The starting design is a nanobody directed at a DUF6527 family protein from Cytophagales. All structures and binding outcomes described here are computed, and none is measured.

Target sequence: MKRLRQWWNRWLVFTGQRLPSYSYQYVSDFPDARQVHTVYLLGKPGREWLVGFLCPCNCGQFIELSLLPTTKPRWKLAVHANEDTVSLRPSVWRTVGCRSHFFLTNGLIKWC

Starting nanobody: EVQLVESGGGLVQAGGSLRLSCVASGITISRRLLAWYRQPPGNERDWVATIYRHLIFYADSVKGRFTVSRDNAKNTLYLQMNSLEPEDTATYYCWDFATDIWGQGTLVTVSS

Structure prediction before any mutation:
Amino acid sequence: MKRLRQWWNRWLVFTGQRLPSYSYQYVSDFPDARQVHTVYLLGKPGREWLVGFLCPCNCGQFIELSLLPTTKPRWKLAVHANEDTVSLRPSVWRTVGCRSHFFLTNGLIKWC
Amino acid sequence: EVQLVESGGGLVQAGGSLRLSCVASGITISRRLLAWYRQPPGNERDWVATIYRHLIFYADSVKGRFTVSRDNAKNTLYLQMNSLEPEDTATYYCWDFATDIWGQGTLVTVSS
Repeated sequence: MKRLRQWWNRWLVFTGQRLPSYSYQYVSDFPDARQVHTVYLLGKPGREWLVGFLCPCNCGQFIELSLLPTTKPRWKLAVHANEDTVSLRPSVWRTVGCRSHFFLTNGLIKWC
Repeated sequence: EVQLVESGGGLVQAGGSLRLSCVASGITISRRLLAWYRQPPGNERDWVATIYRHLIFYADSVKGRFTVSRDNAKNTLYLQMNSLEPEDTATYYCWDFATDIWGQGTLVTVSS
């Protein structure tokens, strides 16, 4: 059952036995109080404009990425509703600040 | 009740400039995702520009010629259109993402 598996995975993350997985949440405005390990999707299913989440390096920066095909840079979003996760491509490479470079794939951060 | 009212359309010669206004009521525009769209005669509605908080995005066809701004005190969104071309002839619409409400539109005609 999906709910029991999700609960068990949260329990394992709480105990430190698994890496935290990023979940997603659709919003009409990015919240001021932002949850760690949460990808905010500004939009509706099938019509997403921006993606926002706290940088996985824990620097406190909120990363905002454009999904619009006419912007540069631009990201492609995959929503994995059955797993309550998302993927982004290409990688996120911050050229200032913490200079973090990573992929978000199936809710997991892969550092570059 | 949310209302968006566009104004400022008219006839202008190629190479000219025009400033469109979108006065909002029932919402506060400062934090909202708002967009300009246009519908050329006999064609589908095309995206022109989007503003969300401090972020502004433009379609490639208008980048460098059009500028979006807002006046929070007047609750008004602006579209400054410079270097107008006959291909810019369209009815221009203001759109609010959160409510999916459109204005009535304002016609811009660019003559050669």

Residues are numbered sequentially along each chain, without an antibody scheme. The nanobody covers a hydrophobic patch formed by the target's strand residues Leu42, Trp49 and Leu50. Target Trp49 is surrounded by binder Leu33 (CDR1), Trp47 (framework), Thr50 (CDR2) and Trp95 (CDR3). On one side, binder Arg31, Tyr52 and Arg53 meet an acidic target loop around Asp29. Elsewhere, binder Phe57 reaches the target loop carrying Leu68 and Thr71, and binder Phe97 lies against target Ser28, Gly43 and Lys44. Each round is compared with the reference, the best design so far.

Round 1. Think of p.Leu33Met/p.Phe57Leu as a large downgrade to predicted binding. In the reference, binder Leu33 touches target Leu42 and Trp49, while Phe57 in CDR2 spans target Leu50, Ser66, Leu68 and Thr71. The variant has no reliable placement. Leucine may be too small to replace the ring, but the two effects cannot be separated.

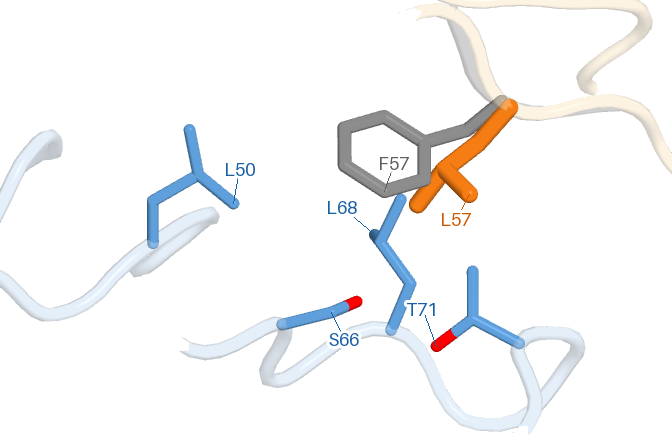
Close-up of p.Phe57Leu overlaid on the reference pose, with the old side chain gray, the new one orange, and target Leu50, Ser66, Leu68 and Thr71 blue. Dashes in these pictures mark polar contacts in a single prediction; the text counts only contacts that most of the models share.

Round 2. With p.Ser30Glu in place, modelled binding is about the same as for the reference. Neither serine nor glutamate at this CDR1 position keeps a steady hold on the target, which probably explains why the added charge matters so little. The reference stays.

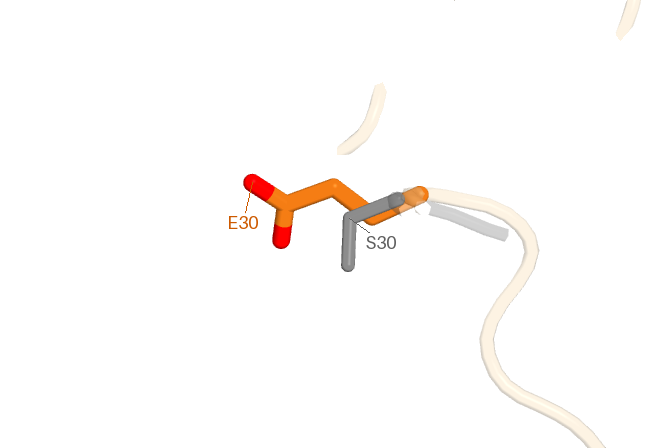
Close-up of p.Ser30Glu, with no target residue near enough to draw.

Round 3. In the event of p.Leu55Ser/p.Phe57Leu, predicted affinity falls sharply. Both CDR2 residues originally rest on target Leu50, and the variant no longer docks convincingly. Making one small and polar while shrinking the other plausibly uncovers that leucine. Leu57 has now appeared in two poor variants, though never alone.

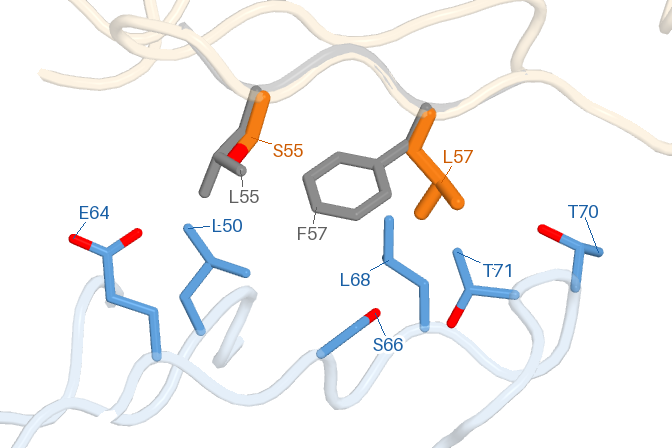
Close-up of p.Leu55Ser/p.Phe57Leu overlaid on the reference pose, with target Leu50, Glu64, Ser66, Leu68, Thr70 and Thr71.

Round 4. The computed affinity conferred by p.Leu33Ile/p.Tyr58Leu trails that of the reference. Binder Tyr58 in CDR2 only grazes target Thr70, whereas Leu33 sits on the hydrophobic patch. The variant's pose is uncertain. Isoleucine branches closer to the backbone and may fit less well against target Leu42 and Trp49, although Leu58 could also contribute.

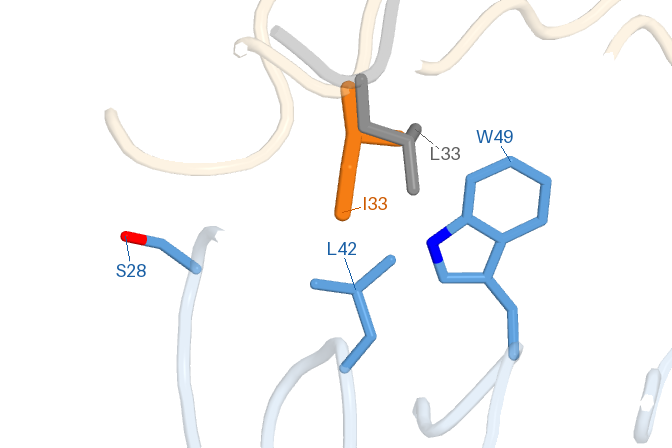
Close-up of p.Leu33Ile with target Ser28, Leu42 and Trp49.

Round 5. Think of p.Leu33Ile/p.Tyr52Arg as a severe setback for predicted binding. Binder Tyr52 in CDR2 hydrogen-bonds to target Asp29 and the Phe30 backbone, and lies against both residues as well as Leu42 and Leu50. No dependable pose remains. Arginine could in principle pair with the aspartate, but it would bring charge onto hydrophobic surface. Its share cannot be separated from that of Ile33.

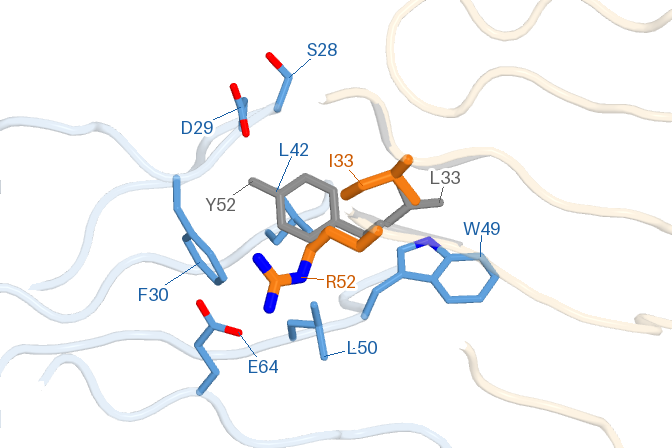
Close-up of p.Leu33Ile/p.Tyr52Arg overlaid on the reference pose, with target Ser28, Asp29, Phe30, Leu42, Trp49, Leu50 and Glu64.

Round 6. With p.Thr28Ile in place, predicted binding is level with the reference. This CDR1 position makes no lasting contact before or after, so the extra hydrophobicity apparently has nothing to act on. The substitution is not kept.

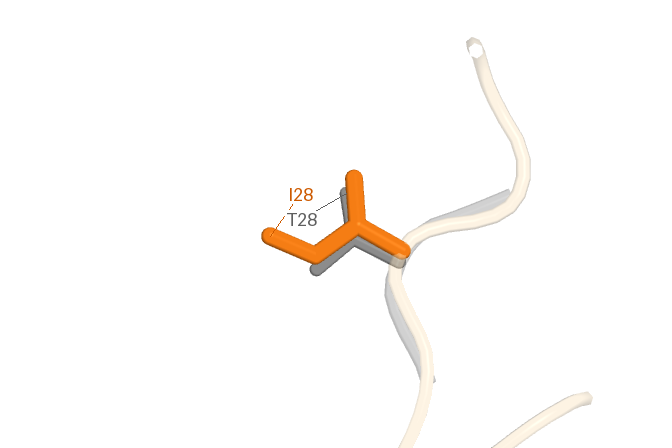
Close-up of p.Thr28Ile, with no target residue within drawing range.

Round 7. In the event of p.Arg31Asp/p.Trp95Met, affinity is expected to drop steeply. Binder Arg31 forms salt bridges with target Asp29 and Asp32, and Trp95 leans on target Trp49. The variant cannot be placed with confidence. Aspartate would face like charges and methionine offers less surface than an indole ring, so either could be responsible.

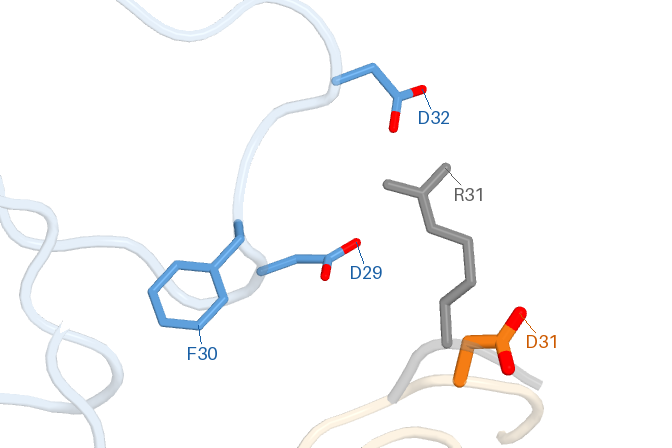
Close-up of p.Arg31Asp with target Asp29, Phe30 and Asp32.

Round 8. The modelled affinity conferred by p.Ala98Thr roughly equals that of the reference. Alanine in CDR3 just brushes target Ser28, and the larger threonine makes fuller contact. That small gain on a loop residue seems to add little, and the reference is unchanged.

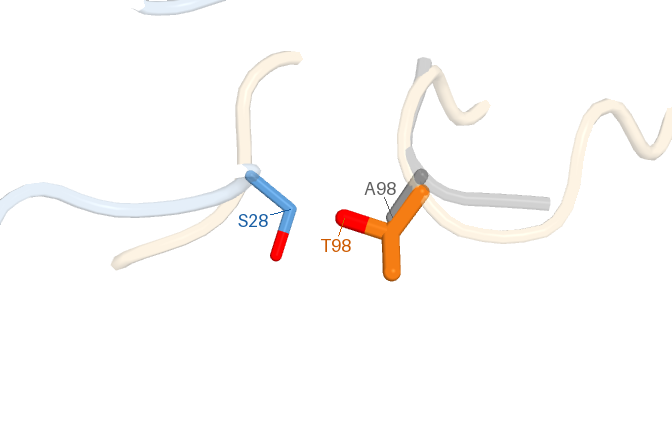
Close-up of p.Ala98Thr with target Ser28.

Round 9. Think of p.Tyr52Phe as a major downgrade to computed binding. Only the hydroxyl is removed, yet the complex loses its well-defined pose. Phenylalanine could still cover target Leu42 and Leu50, but its side chain cannot hydrogen-bond to the Asp29–Phe30 loop. The inference is that this site needs a polar tip as well as a ring.

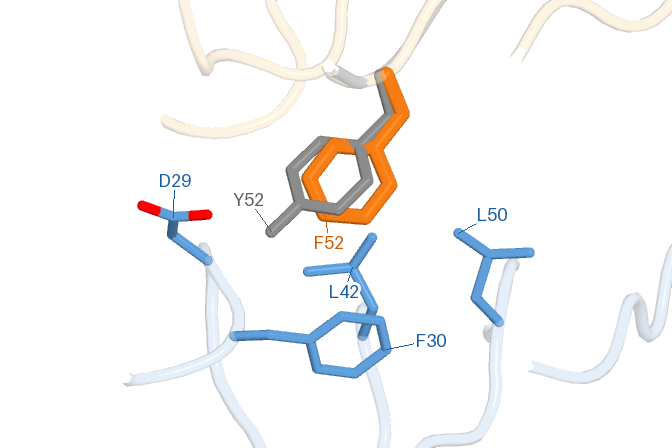
Close-up of p.Tyr52Phe overlaid on the reference pose, with target Asp29, Phe30, Leu42 and Leu50.

Round 10. With p.Leu33Tyr/p.Thr50Ile in place, predicted binding is far weaker than for the reference. Binder Leu33 and Thr50 both adjoin target Trp49, and after both are enlarged no trustworthy pose emerges. Crowding around the tryptophan is plausible, though neither substitution can be singled out.

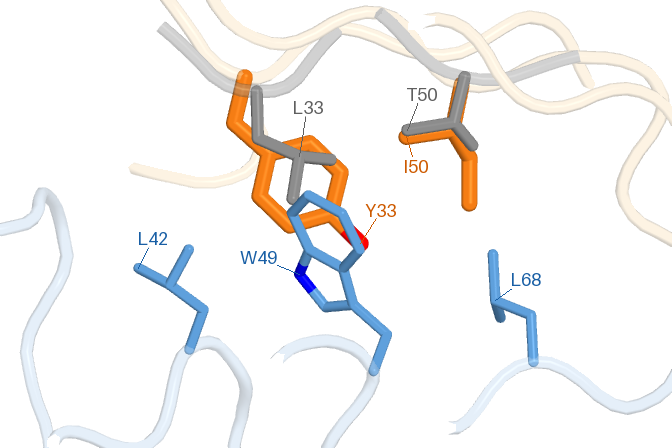
Close-up of p.Leu33Tyr/p.Thr50Ile with target Leu42, Trp49 and Leu68.

Round 11. In the event of p.Arg53Met/p.Phe97Tyr, modelled affinity decreases greatly. Binder Arg53 in CDR2 forms a salt bridge with target Asp29 and a hydrogen bond to the Phe30 backbone, despite lying near the like charge of target Arg34. Methionine would relieve that repulsion but give up the polar bonds, while Tyr97 adds a hydroxyl near target Gly43 and Lys44. With the variant's placement unresolved, the cause remains open.

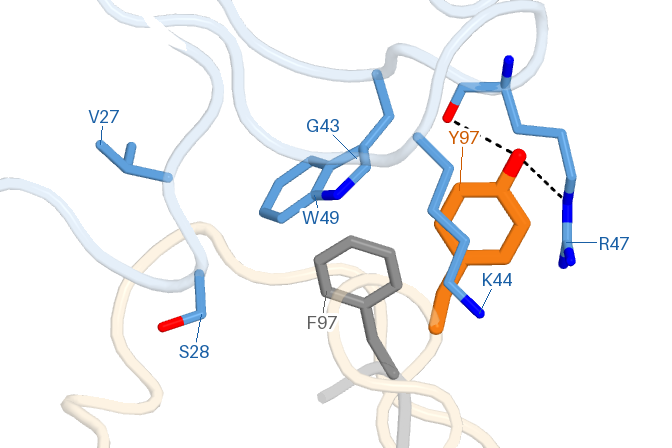
Close-up of p.Phe97Tyr with target Val27, Ser28, Gly43, Lys44, Arg47 and Trp49.

Round 12. The predicted affinity conferred by p.Tyr52Gln falls far short of the reference, and no settled pose is found. Glutamine can hydrogen-bond, but it is shorter than tyrosine and has no ring to lay against target Phe30, Leu42 and Leu50. Taken with round 9, this suggests that neither polarity nor aromatic bulk is enough alone.

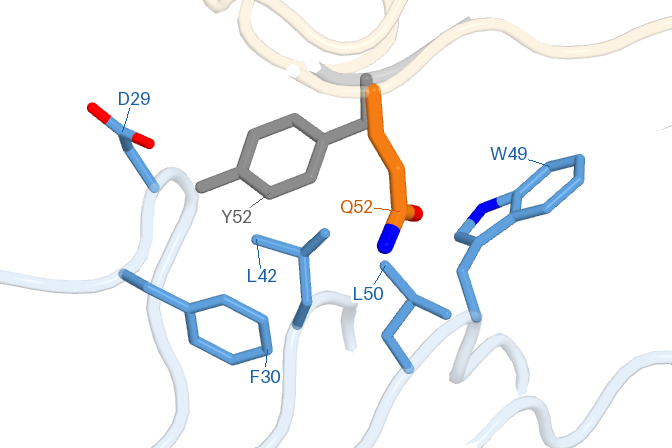
Close-up of p.Tyr52Gln overlaid on the reference pose, with target Asp29, Phe30, Leu42, Trp49 and Leu50.

Round 13. Think of p.Arg32His as an upgrade to predicted binding. Neither residue at this CDR1 position touches the target consistently, so direct contacts do not explain the gain. An indirect effect on the neighboring binder residues Arg31 and Leu33 is possible. His32 is carried forward in the new reference.

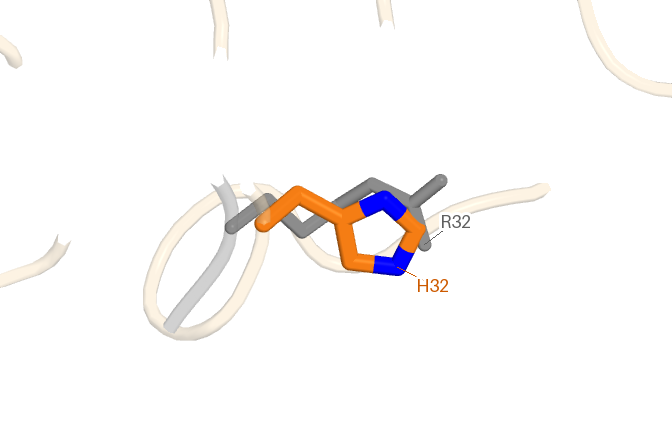
Close-up of p.Arg32His, with no target residue close enough to show.

Round 14. With p.Leu33Ile in place, computed binding is much weaker than for the new reference. The leucine's fit against target Leu42 and Trp49 gives way to an uncertain pose. This time the substitution stands alone, and because the two residues are isomers, shape is the likely issue. Ile33 may therefore have contributed to the losses in rounds 4 and 5.

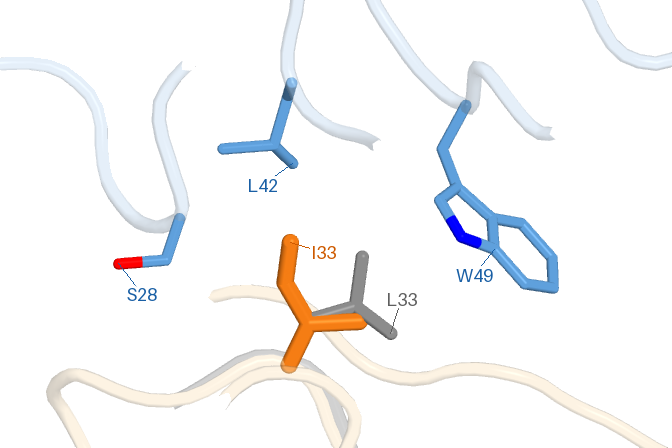
Close-up of p.Leu33Ile overlaid on the reference pose, with target Ser28, Leu42 and Trp49.

Round 15. In the event of p.Leu33Met/p.Tyr58Asn, affinity is predicted to decrease. Flexible Met33 preserves the contacts with target Leu42 and Trp49. In the current reference, binder Tyr58 has a backbone hydrogen bond to target Thr70, and Asn58 retains no stable contact. Losing that bond may account for the decline, but methionine could also fit less snugly than leucine.

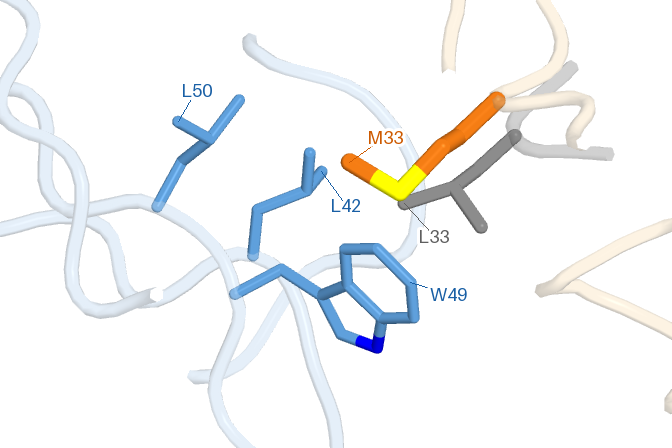
Close-up of p.Leu33Met with target Leu42, Trp49 and Leu50.

Round 16. The expected affinity conferred by p.Tyr52Pro lies well below that of the reference, by a large margin. The variant has no credible docked position. Proline supplies neither the hydroxyl for the target's Asp29 loop nor the aromatic face for its Leu42 and Leu50, and it may also distort CDR2.

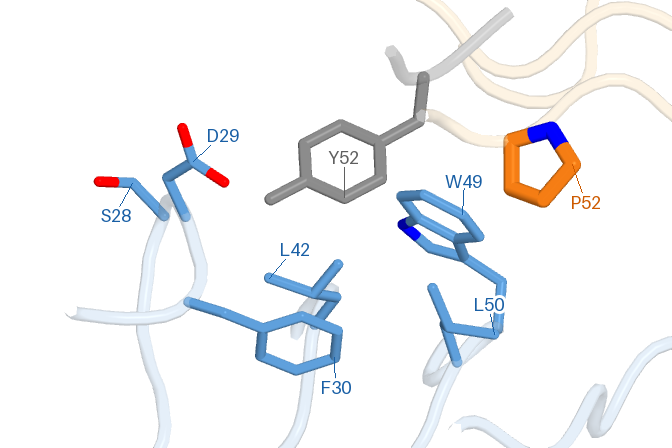
Close-up of p.Tyr52Pro with target Ser28, Asp29, Phe30, Leu42, Trp49 and Leu50.

Round 17. Think of p.Leu33Ala/p.Phe57His as a large step down in modelled binding. Alanine would leave a gap beside target Leu42 and Trp49, and histidine would offer a smaller, more polar ring to target Leu50 and Leu68. The pose becomes unreliable, consistent with lost hydrophobic contact at either site or both.

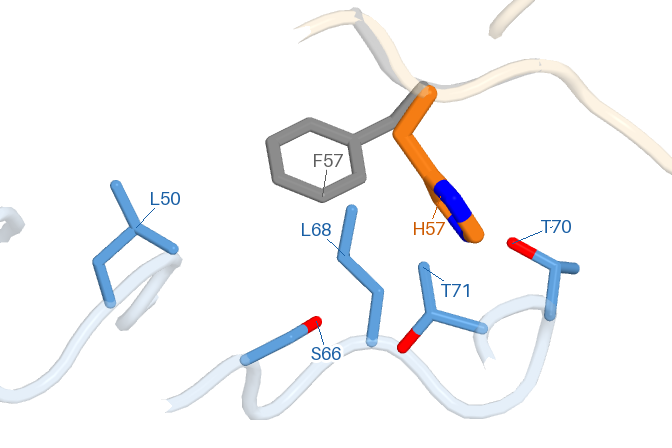
Close-up of p.Phe57His overlaid on the reference pose, with target Leu50, Ser66, Leu68, Thr70 and Thr71.

Round 18. With p.Ser30Glu/p.Phe97Leu in place, predicted binding is stronger than for the reference. Leu97 keeps the phenylalanine's contacts with target Ser28, Gly43 and Lys44 and also reaches Leu42, while binder Asp100 now rests against Lys44. The smaller side chain may let CDR3 settle closer. Glu30 still has no steady partner and was neutral in round 2, which points toward Leu97, although that substitution is never tested alone. Both enter the reference.

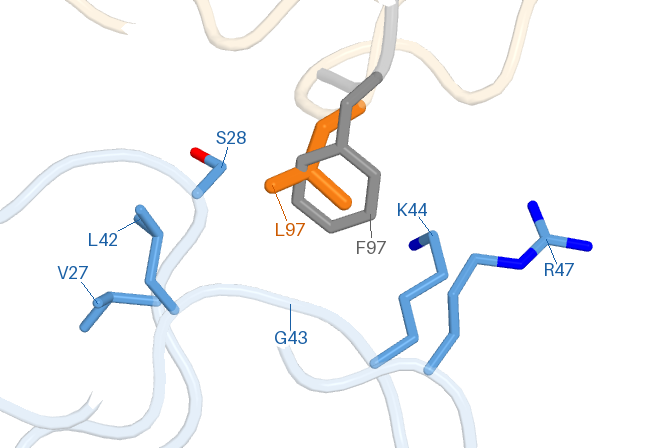
Close-up of p.Phe97Leu with target Val27, Ser28, Leu42, Gly43, Lys44 and Arg47.

Round 19. In the event of p.Leu33Asn/p.Trp95Tyr, computed affinity drops heavily. In the reference, binder Trp95 touches target Arg47 as well as Trp49, and Leu33 still meets Leu42 and Trp49. The variant yields no firm pose. A polar amide and a smaller ring would both cover the target's tryptophan less well, so the loss could come from either.

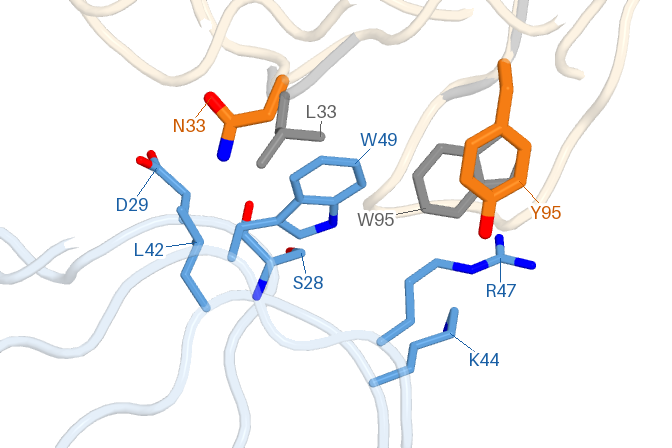
Close-up of p.Leu33Asn/p.Trp95Tyr overlaid on the reference pose, with target Ser28, Asp29, Leu42, Lys44, Arg47 and Trp49.

The best design overall is the reference from round 18, carrying p.Ser30Glu/p.Arg32His/p.Phe97Leu. Its predicted binding is far better than that of the starting design, and its interface is modelled with confidence.

Final nanobody: EVQLVESGGGLVQAGGSLRLSCVASGITIERHLLAWYRQPPGNERDWVATIYRHLIFYADSVKGRFTVSRDNAKNTLYLQMNSLEPEDTATYYCWDLATDIWGQGTLVTVSS

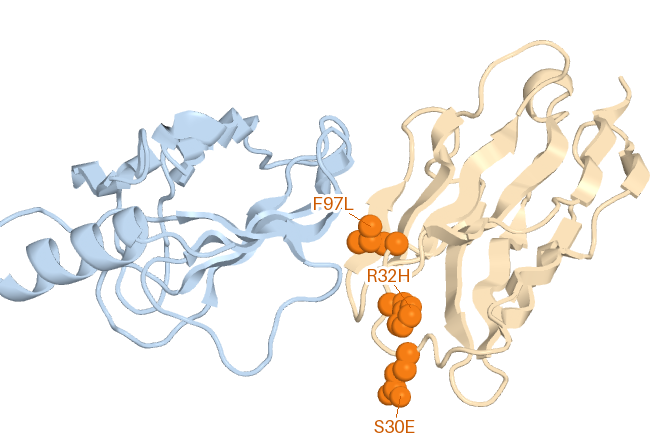
The whole final complex, with the target pale blue, the binder pale orange, and side chains that differ from the start shown as orange spheres.

Against this target, the predictions favor a closely fitted hydrophobic cover over Leu42, Trp49 and Leu50, joined to polar bonds with the Asp29 loop. The clearest preferences are binder Tyr52, whose ring and hydroxyl serve both regions, and Leu33, where even isoleucine is costly. They also favor keeping positive Arg31 and Arg53 facing the acidic loop, Trp47, Thr50 and Trp95 around target Trp49, and Phe57 across target Leu50 and Leu68. Trp47 is never varied, and the evidence for the others comes only from paired substitutions.

At the edges, the preferred design has a compact aliphatic Leu97 beside target Leu42, Gly43 and Lys44, and keeps Tyr58, which joins framework Asp60 and Lys63 in contacting target Thr70. His32 is favored for reasons the contacts do not reveal, while the substitutions tried alone at binder positions 28, 30 and 98 make little difference. The changes to avoid, by these predictions, are removing the ring or hydroxyl of Tyr52, reshaping Leu33 and, more tentatively, shrinking the side chains over the hydrophobic patch or giving up positive charge opposite the target's aspartates.